# Antibody recognition of a Protochlamydia toxin

The target is a putative addiction module toxin from Protochlamydia.

Target sequence: MKRYKLKFDCDLKKILSKIPKYDGVLLRKRMTLLEEDPRPNGALKLKGQDNSYRIRCGKYRIIYEIKDNELIVLIIDVDSRKDVYKGL

Starting antibody Fv, numbered sequentially along each chain: VH: EVQLVQSGAEVKKPGESLKISCQAFGYSFTDYDMEWIRQMPGQGLEWIGLIDPDDSGANYNENFKGQATLSADKSSSTAYLQWSSLKASDTAMYFCARQTNDMEGNNVLDYWGQGTMVTVSS VL: DVVMTQTPLSLPVTPGEPASISCTSGQSLLLSSGITALHWYLQKPGQSPKLLIYKLSNRFSGVPDRFSGSGSGTDFTLKISRVEAEDVGVYFCSQGRNTEWTFGQGTKLEIK

In silico complex, binder last:
């Protein structure tokens, strides 16, 4: 199995400061799993050509890009499902 | 209690289309992905695709791209599977199943609909 | 995709005796977290599949303790310590590591 490196294109510290501490611990653990399995069950490939994916983690979604040639998983955002895309 | 209720059995001719439904009860429909699986007579289970009912984002088994279309109606808590241009080889029991959504990862299919038998014959 | 292979495909058993079903995967299902993404489903006659064992060895709600799952990263076993008549059906292993669900061919357990 290829092993990817986790990189961040977001202010993870600021994102995690807005959510319960226990949820933040679990989100970081879930992100670490992407290093060995960047396309797990339930990974949804997003529209466009940037090889971006979304996975659910409880009420949150982790949005990331897979750079297969560089073996990088780039975390783009972590959003709450109920307000992430529409703000409604 | 969680329940998935599917539409009734259908008899179709080759070339016709199919639309079957899966209505969710007992949980928040938009909080869980919905999976579709089929089982040909006397055969194993074959994954068709998944839909996120919150925004209708969907992934498909490569073998069924162009044939299967997944959709969801949030107001009725109902997911749909459409199948275009049916063949006799599409005769199968079609299931919807809810994918678990926990924060520890590696989700499973914890509740399944009762199945919809689709028979395609001339 | 991850190929899942079950043996045997047919398993006649005398009531009260043990049964064992094997499943192998084409790649490791062990994650770095320590979770093994291997699950078992039971489809009783005329019914839909139901979750039986998840993440290698965890029994789903309502599943009797005579059912147990074990294994390594690629080789897995479902055991029934004492088969009862209600255990008749087709058992499927499945993998949850990749984006596509894949299932074993099924093992039909029958009372002989």
């Amino acid at each position: 199995m290829k092993r990817y490196k986790l990189k961040f294109d977001c202010d993870l510290k600021k994102i995690l400061s807005k959510i319960p501490k226990y949820d933040g611990v679990l989100l970081r653990k879930r992100m670490t799993l992407l290093e060995e399995d960047p396309r797990p069950n339930g990974a949804l490939k997003l529209k466009g050509q940037d090889n971006s994916y979304r996975i659910r983690c409880g009420k949150y979604r982790i949005i990331y890009e897979i750079k297969d040639n560089e073996l990088i998983v780039l975390i783009i955002d972590v959003d709450s499902r109920k307000d992430v895309y529409k703000g409604l | 209690e969680v329940q998935l209720v599917q539409s009734g059995a259908e008899v179709k001719k080759p070339g016709e289309s199919l639309k079957i439904s899966c209505q969710a009860f007992g949980y928040s429909f938009t909080d869980y992905d919905m999976e579709w699986i089929r089982q040909m007579p006397g055969q194993g289970l074959e994954w068709i695709g998944l839909i996120d009912p919150d925004d209708s984002g969907a992934n498909y088994n490569e073998n069924f791209k162009g044939q299967a279309t997944l959709s969801a109606d949030k107001s009725s808590s109902t997911a749909y599977l459409q199948w275009s241009s049916l063949k006799a080889s599409d005769t199968a029991m079609y299931f919807c199943a809810r994918q678990t959504n926990d924060m520890e990862g590696n989700n499973v299919l914890d509740y399944w609909g009762q199945g919809t038998m689709v028979t395609v014959s001339s | 995709d991850v190929v899942m292979t079950q043996t045997p495909l047919s398993l006649p058993v005398t009531p009260g005796e043990p049964a064992s079903i094997s499943c192998t995967s084409g790649q490791s299902l062990l994650l770095s977290s320590g979770i093994t993404a291997l699950h078992w489903y039971l489809q009783k006659p005329g019914q839909s599949p139901k979750l039986l064992i998840y993440k290698l060895s965890n029994r789903f709600s309502g599943v009797p303790d005579r059912f147990s799952g074990s294994g390594s990263g690629t080789d897995f076993t479902l055991k029934i310590s004492r088969v009862e008549a209600e255990d008749v059906g087709v058992y499927f292993c499945s993998q949850g590591r990749n984006t596509e669900w894949t299932f074993g061919q099924g093992t039909k357990l029958e009372i002989k």

All structures and binding outcomes here are computed predictions, with no measurements behind them.

## The light-chain loops

The first step, light S33A/T99S, is predicted to strengthen binding and becomes the incumbent. Ala33 only grazes target Leu33, against which serine rested. Ser99 keeps the backbone hydrogen bond to target Arg39 but gives up threonine's packing there. Nearby, light Arg97 gains a salt bridge to target Asp37, and light Asn98 shifts its backbone bonding from Asn41 to Arg39. Smaller side chains may let the loops resettle, though neither replacement can be credited alone.

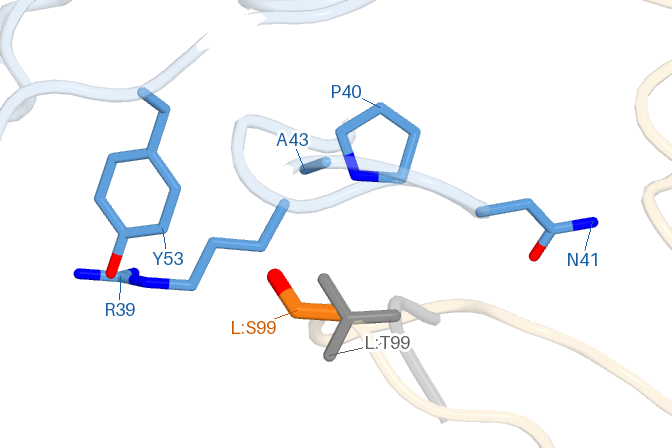
Light T99S near target Arg39, Pro40 and Asn41, with the old side chain gray, the new one orange and target residues blue. Each close-up shows one of several predicted models, with close polar atoms joined by dashes; the text counts only contacts that most of the models share.

Light E100N yields a poorer predicted binder. Neither residue steadily touches the target, but light Asn98 trades its Arg39 bond for one to Asn41, and packing at target Asp37 and Leu44 thins. The effect is presumably indirect, through loop shape or charge.

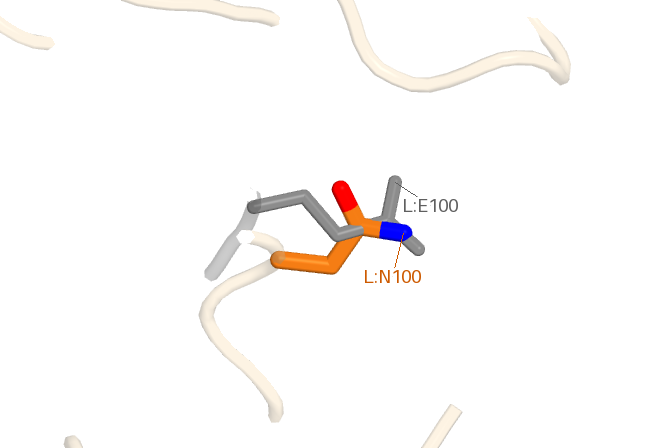
Light E100N, with no target residue close enough to draw.

Light G96E is computed to be unfavorable. Glycine bonds to target Asn41 through its backbone, whereas glutamate lies against that residue and hydrogen-bonds through its side chain. Main-chain recognition may suit this part of CDR-L3 better.

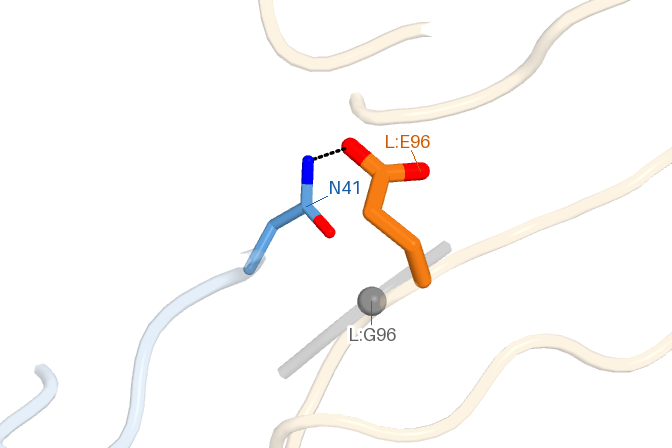
Light G96E beside target Asn41.

## CDR-H2 and its surroundings

Heavy D52N is predicted to weaken binding. Aspartate forms salt bridges with target Arg54, Arg56 and Arg61, while asparagine manages only a hydrogen bond to Arg56. Because the side chains are so similar in shape, the arginine cluster probably needs the negative charge itself.

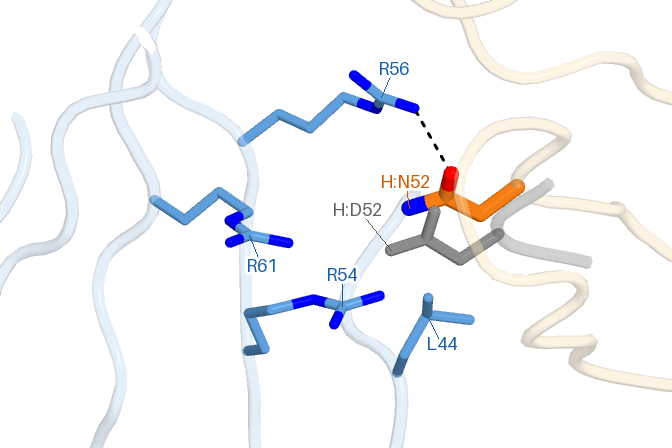
Heavy D52N among target Arg54, Arg56 and Arg61.

Heavy L50M/light R97P gives a far poorer predicted binder. Leu50 nestles against target Gly42 and Leu44, but methionine merely brushes Gly42. Proline forfeits Arg97's salt bridge to target Asp37 and its hydrogen bonds to Glu36 and Asn41. It also lacks a backbone NH and restricts the loop, although either replacement could be responsible.

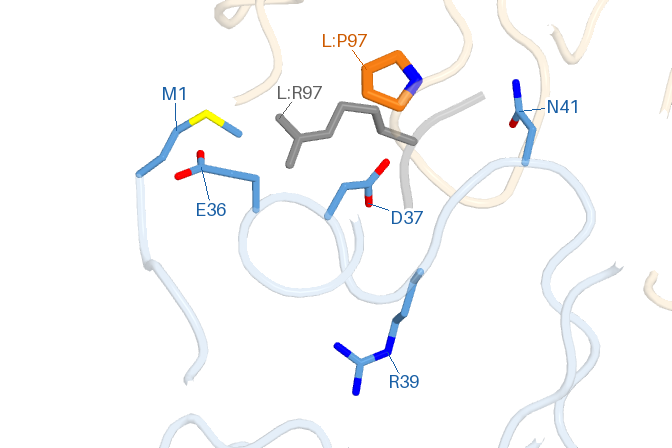
Light R97P near target Glu36, Asp37, Arg39 and Asn41.

The next step, heavy G57Q, is predicted to be beneficial and is carried forward. Glycine scarcely reaches target Leu44. Glutamine lays its side chain along Leu44 and Leu46 and hydrogen-bonds to the backbone of Lys47. It appears to suit a loop that offers both nonpolar surface and exposed peptide groups.

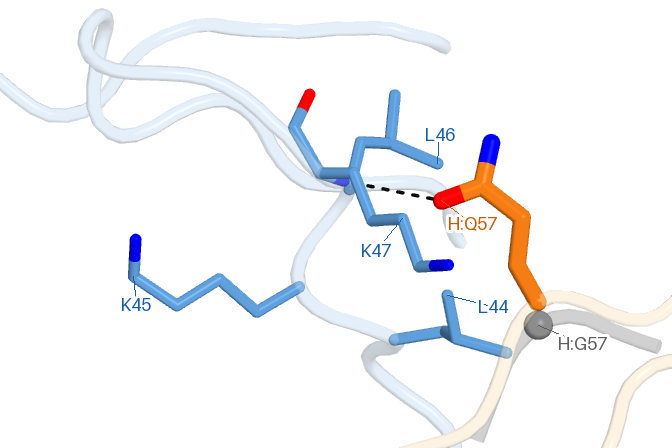
Heavy G57Q along target Leu44, Lys45, Leu46 and Lys47.

## The first loops and neighboring contacts

Heavy T30G is predicted to be neutral, so the incumbent stays. The hydrogen bond to target Arg56 comes from the main chain of this CDR-H1 position, and glycine supplies it too.

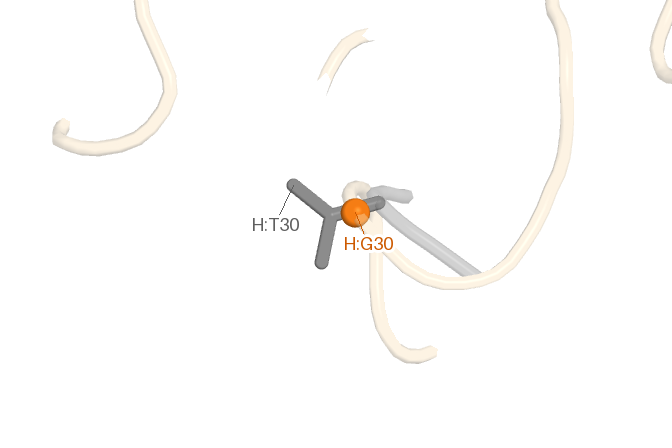
Heavy T30G, with no target residue close enough to draw.

Light L31I/S32L also leaves predicted binding about the same and is not kept. Position 31 only skims the target before and after, and Leu32 leans on target Glu36 as serine does. Extra hydrocarbon seems to offer little beside this acidic patch.

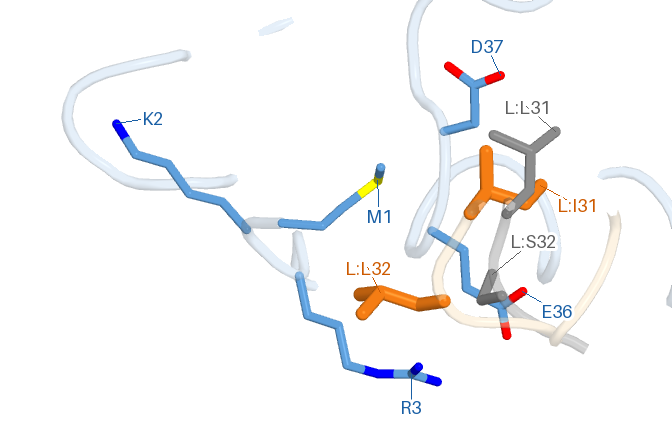
Light L31I/S32L near target Glu36 and Asp37, with the old binder laid onto the new pose.

Back in CDR-H2, heavy Q57R is predicted to be deleterious. Arginine still covers target Leu44 and Leu46 but loses the hydrogen bond to the Lys47 backbone. That loss is a likely cause, and a positive charge near target Lys45 and Lys47 may add to it.

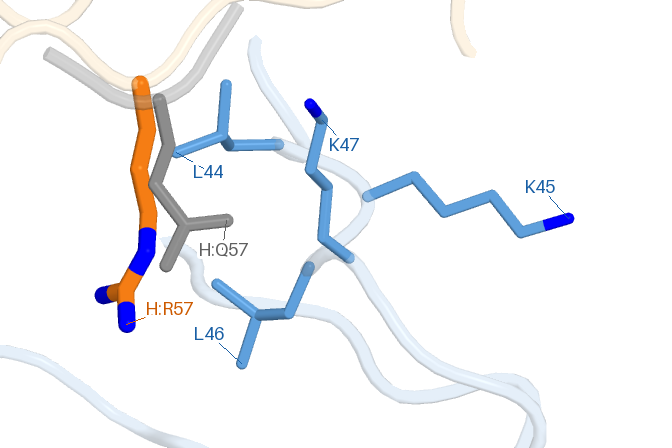
Heavy Q57R beside target Leu44, Lys45, Leu46 and Lys47.

Heavy D33I is computed to make little difference, and aspartate is retained. Its salt bridges to target Arg54 and Arg56 give way to isoleucine's nonpolar contact with Gly42 and Arg56. Meanwhile, heavy Asp55 picks up a salt bridge to Arg54. These gains may offset the loss, making this charge more dispensable than that of heavy Asp52.

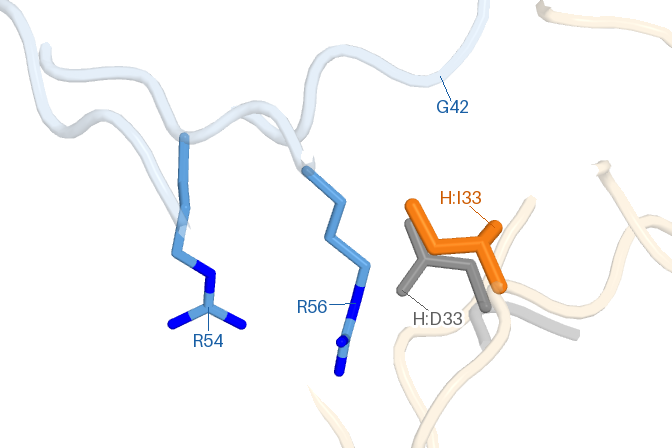
Heavy D33I near target Gly42, Arg54 and Arg56.

## Around the target's Asn41 loop

Heavy N59M/Q99N is predicted to weaken binding greatly. Asn59 sits against target Leu44 and Lys45 and hydrogen-bonds to the Lys45 backbone, whereas methionine makes only glancing contact. The shorter Asn99 loses glutamine's bond to the backbone of target Gly42. Both replacements remove a polar hold on the same loop, and their effects cannot be separated.

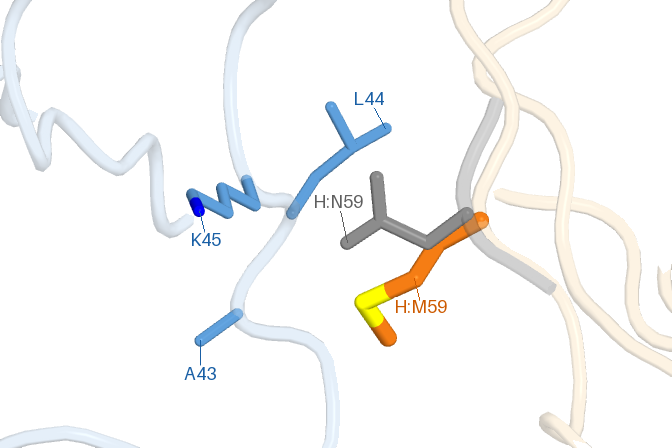
Heavy N59M beside target Ala43, Leu44 and Lys45.

With light G96R, the antibody is a poorer predicted binder. Glycine is by now only loosely in touch with target Asn41, and arginine skirts Pro40 through Ala43 without a firm contact. Hydrogen bonds from heavy Gln99, light Gln95 and light Ser99 to that loop disappear. Since both charges fare worse at light position 96, glycine's small size or backbone freedom probably matters.

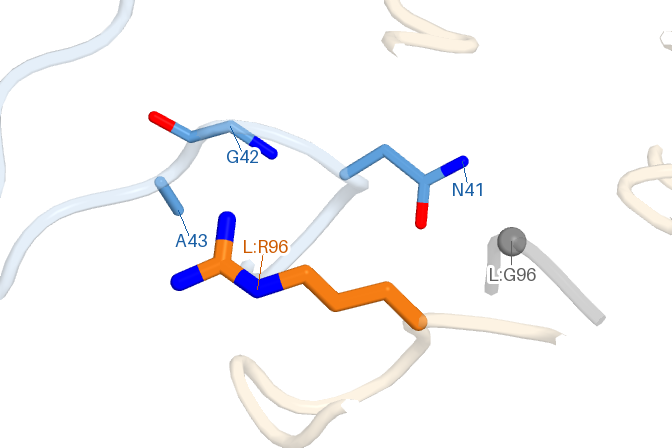
Light G96R near target Asn41, Gly42 and Ala43.

At the edge of the site, light S32H is predicted to be neutral and is not adopted. Histidine keeps serine's contact with target Glu36 and adds hydrogen bonds to Glu36 and Arg3. Such bonds may do little more than replace those to water.

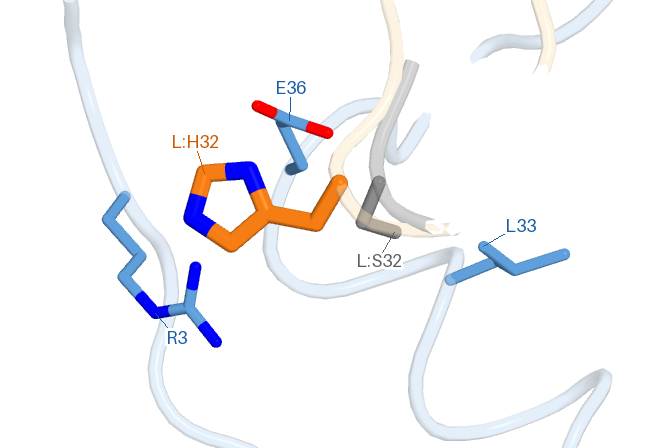
Light S32H near target Arg3, Leu33 and Glu36.

Light N98T produces a better predicted binder, which becomes the incumbent. Threonine, like asparagine, bonds to target Asn41 through its backbone, but its neighbors rearrange. Light Arg97 now pairs backbone to backbone with Asn41, and light Ser99 hydrogen-bonds to the main chain at Pro40 and Ala43. The branched side chain may favor a better-fitting CDR-L3 shape, outweighing lost contacts from heavy Gln57, heavy Gln99 and light Gln95.

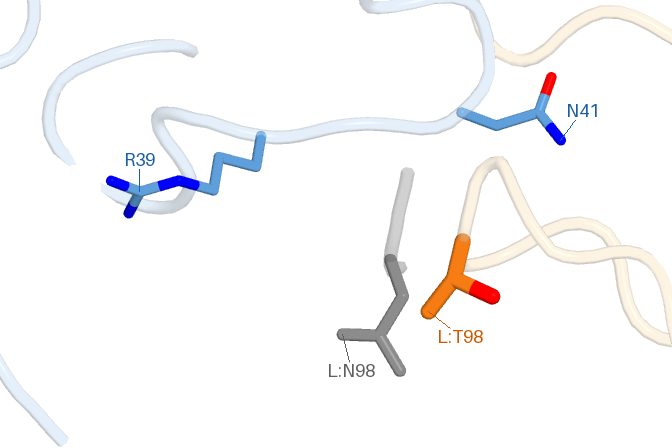
Light N98T beside target Arg39 and Asn41.

Light R97K leaves predicted binding essentially unchanged, and arginine stays. In this pose either residue engages target Asn41 through the backbone, which plausibly explains the tolerance.

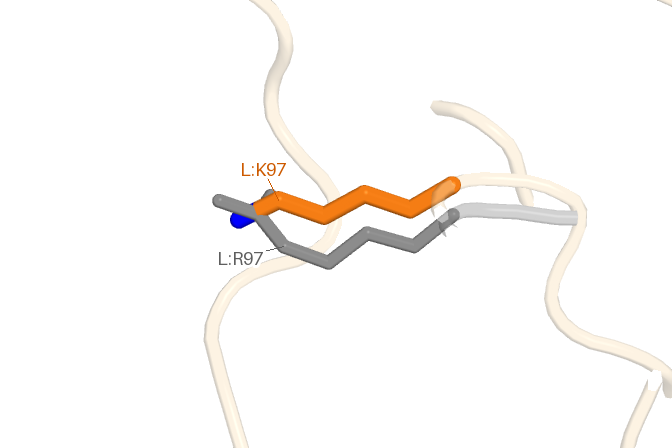
Light R97K, with no target residue close enough to draw.

Heavy Q57L is computed to be unfavorable. Leucine touches target Leu44 as well as Leu46, but its side chain cannot hydrogen-bond to the Lys47 backbone. Arginine loses the same bond, so nonpolar contact alone seems unable to match glutamine.

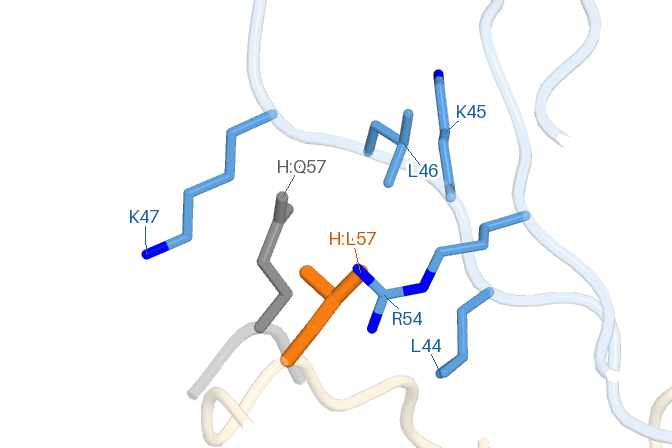
Heavy Q57L along target Leu44, Leu46 and Lys47.

## The assembled interface

The best design carries heavy G57Q and light S33A/N98T/T99S. It is a far better predicted binder than the starting antibody, and its interface is modelled with confidence.

Final sequence: VH: EVQLVQSGAEVKKPGESLKISCQAFGYSFTDYDMEWIRQMPGQGLEWIGLIDPDDSQANYNENFKGQATLSADKSSSTAYLQWSSLKASDTAMYFCARQTNDMEGNNVLDYWGQGTMVTVSS VL: DVVMTQTPLSLPVTPGEPASISCTSGQSLLLSAGITALHWYLQKPGQSPKLLIYKLSNRFSGVPDRFSGSGSGTDFTLKISRVEAEDVGVYFCSQGRTSEWTFGQGTKLEIK

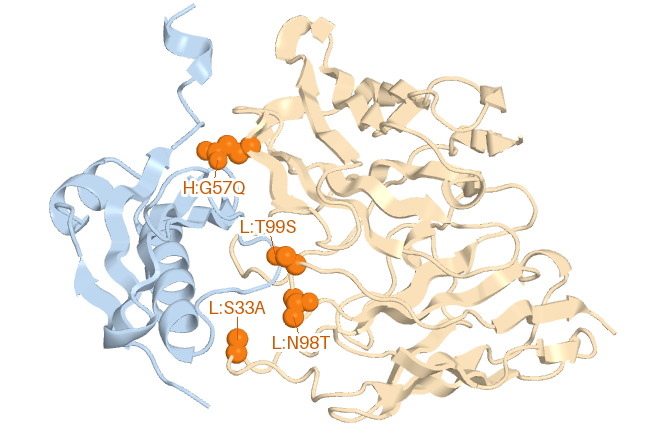
The whole final complex, with the target pale blue, the binder pale orange and side chains that differ from the start as orange spheres.

The predictions favor negative charge facing target Arg54, Arg56 and Arg61, most clearly at heavy Asp52. Heavy Asp33 and Asp54 join it, though isoleucine can stand in for Asp33. Along target Leu44 to Lys47, they favor neutral amides that combine packing with hydrogen bonds to the target backbone: heavy Gln57 and probably Asn59, with Leu50 alongside.

At target Pro40 to Ala43, the preferred CDR-L3 has glycine at light 96, an available backbone at 97, and the small hydroxyl residues Thr98 and Ser99. Heavy Met103 lies against target Leu26, Cys57 and Tyr60, and heavy Asn101 bonds to Gly58, but neither position is varied here.

The predictions argue against neutralizing heavy Asp52, placing arginine or leucine at heavy 57, adding a long side chain at light 96, or exchanging light Glu100 for asparagine. The pairs heavy L50M/light R97P and heavy N59M/Q99N are the most strongly disfavored, while the replacements tried at heavy 30 and light 31 and 32 bring no predicted gain.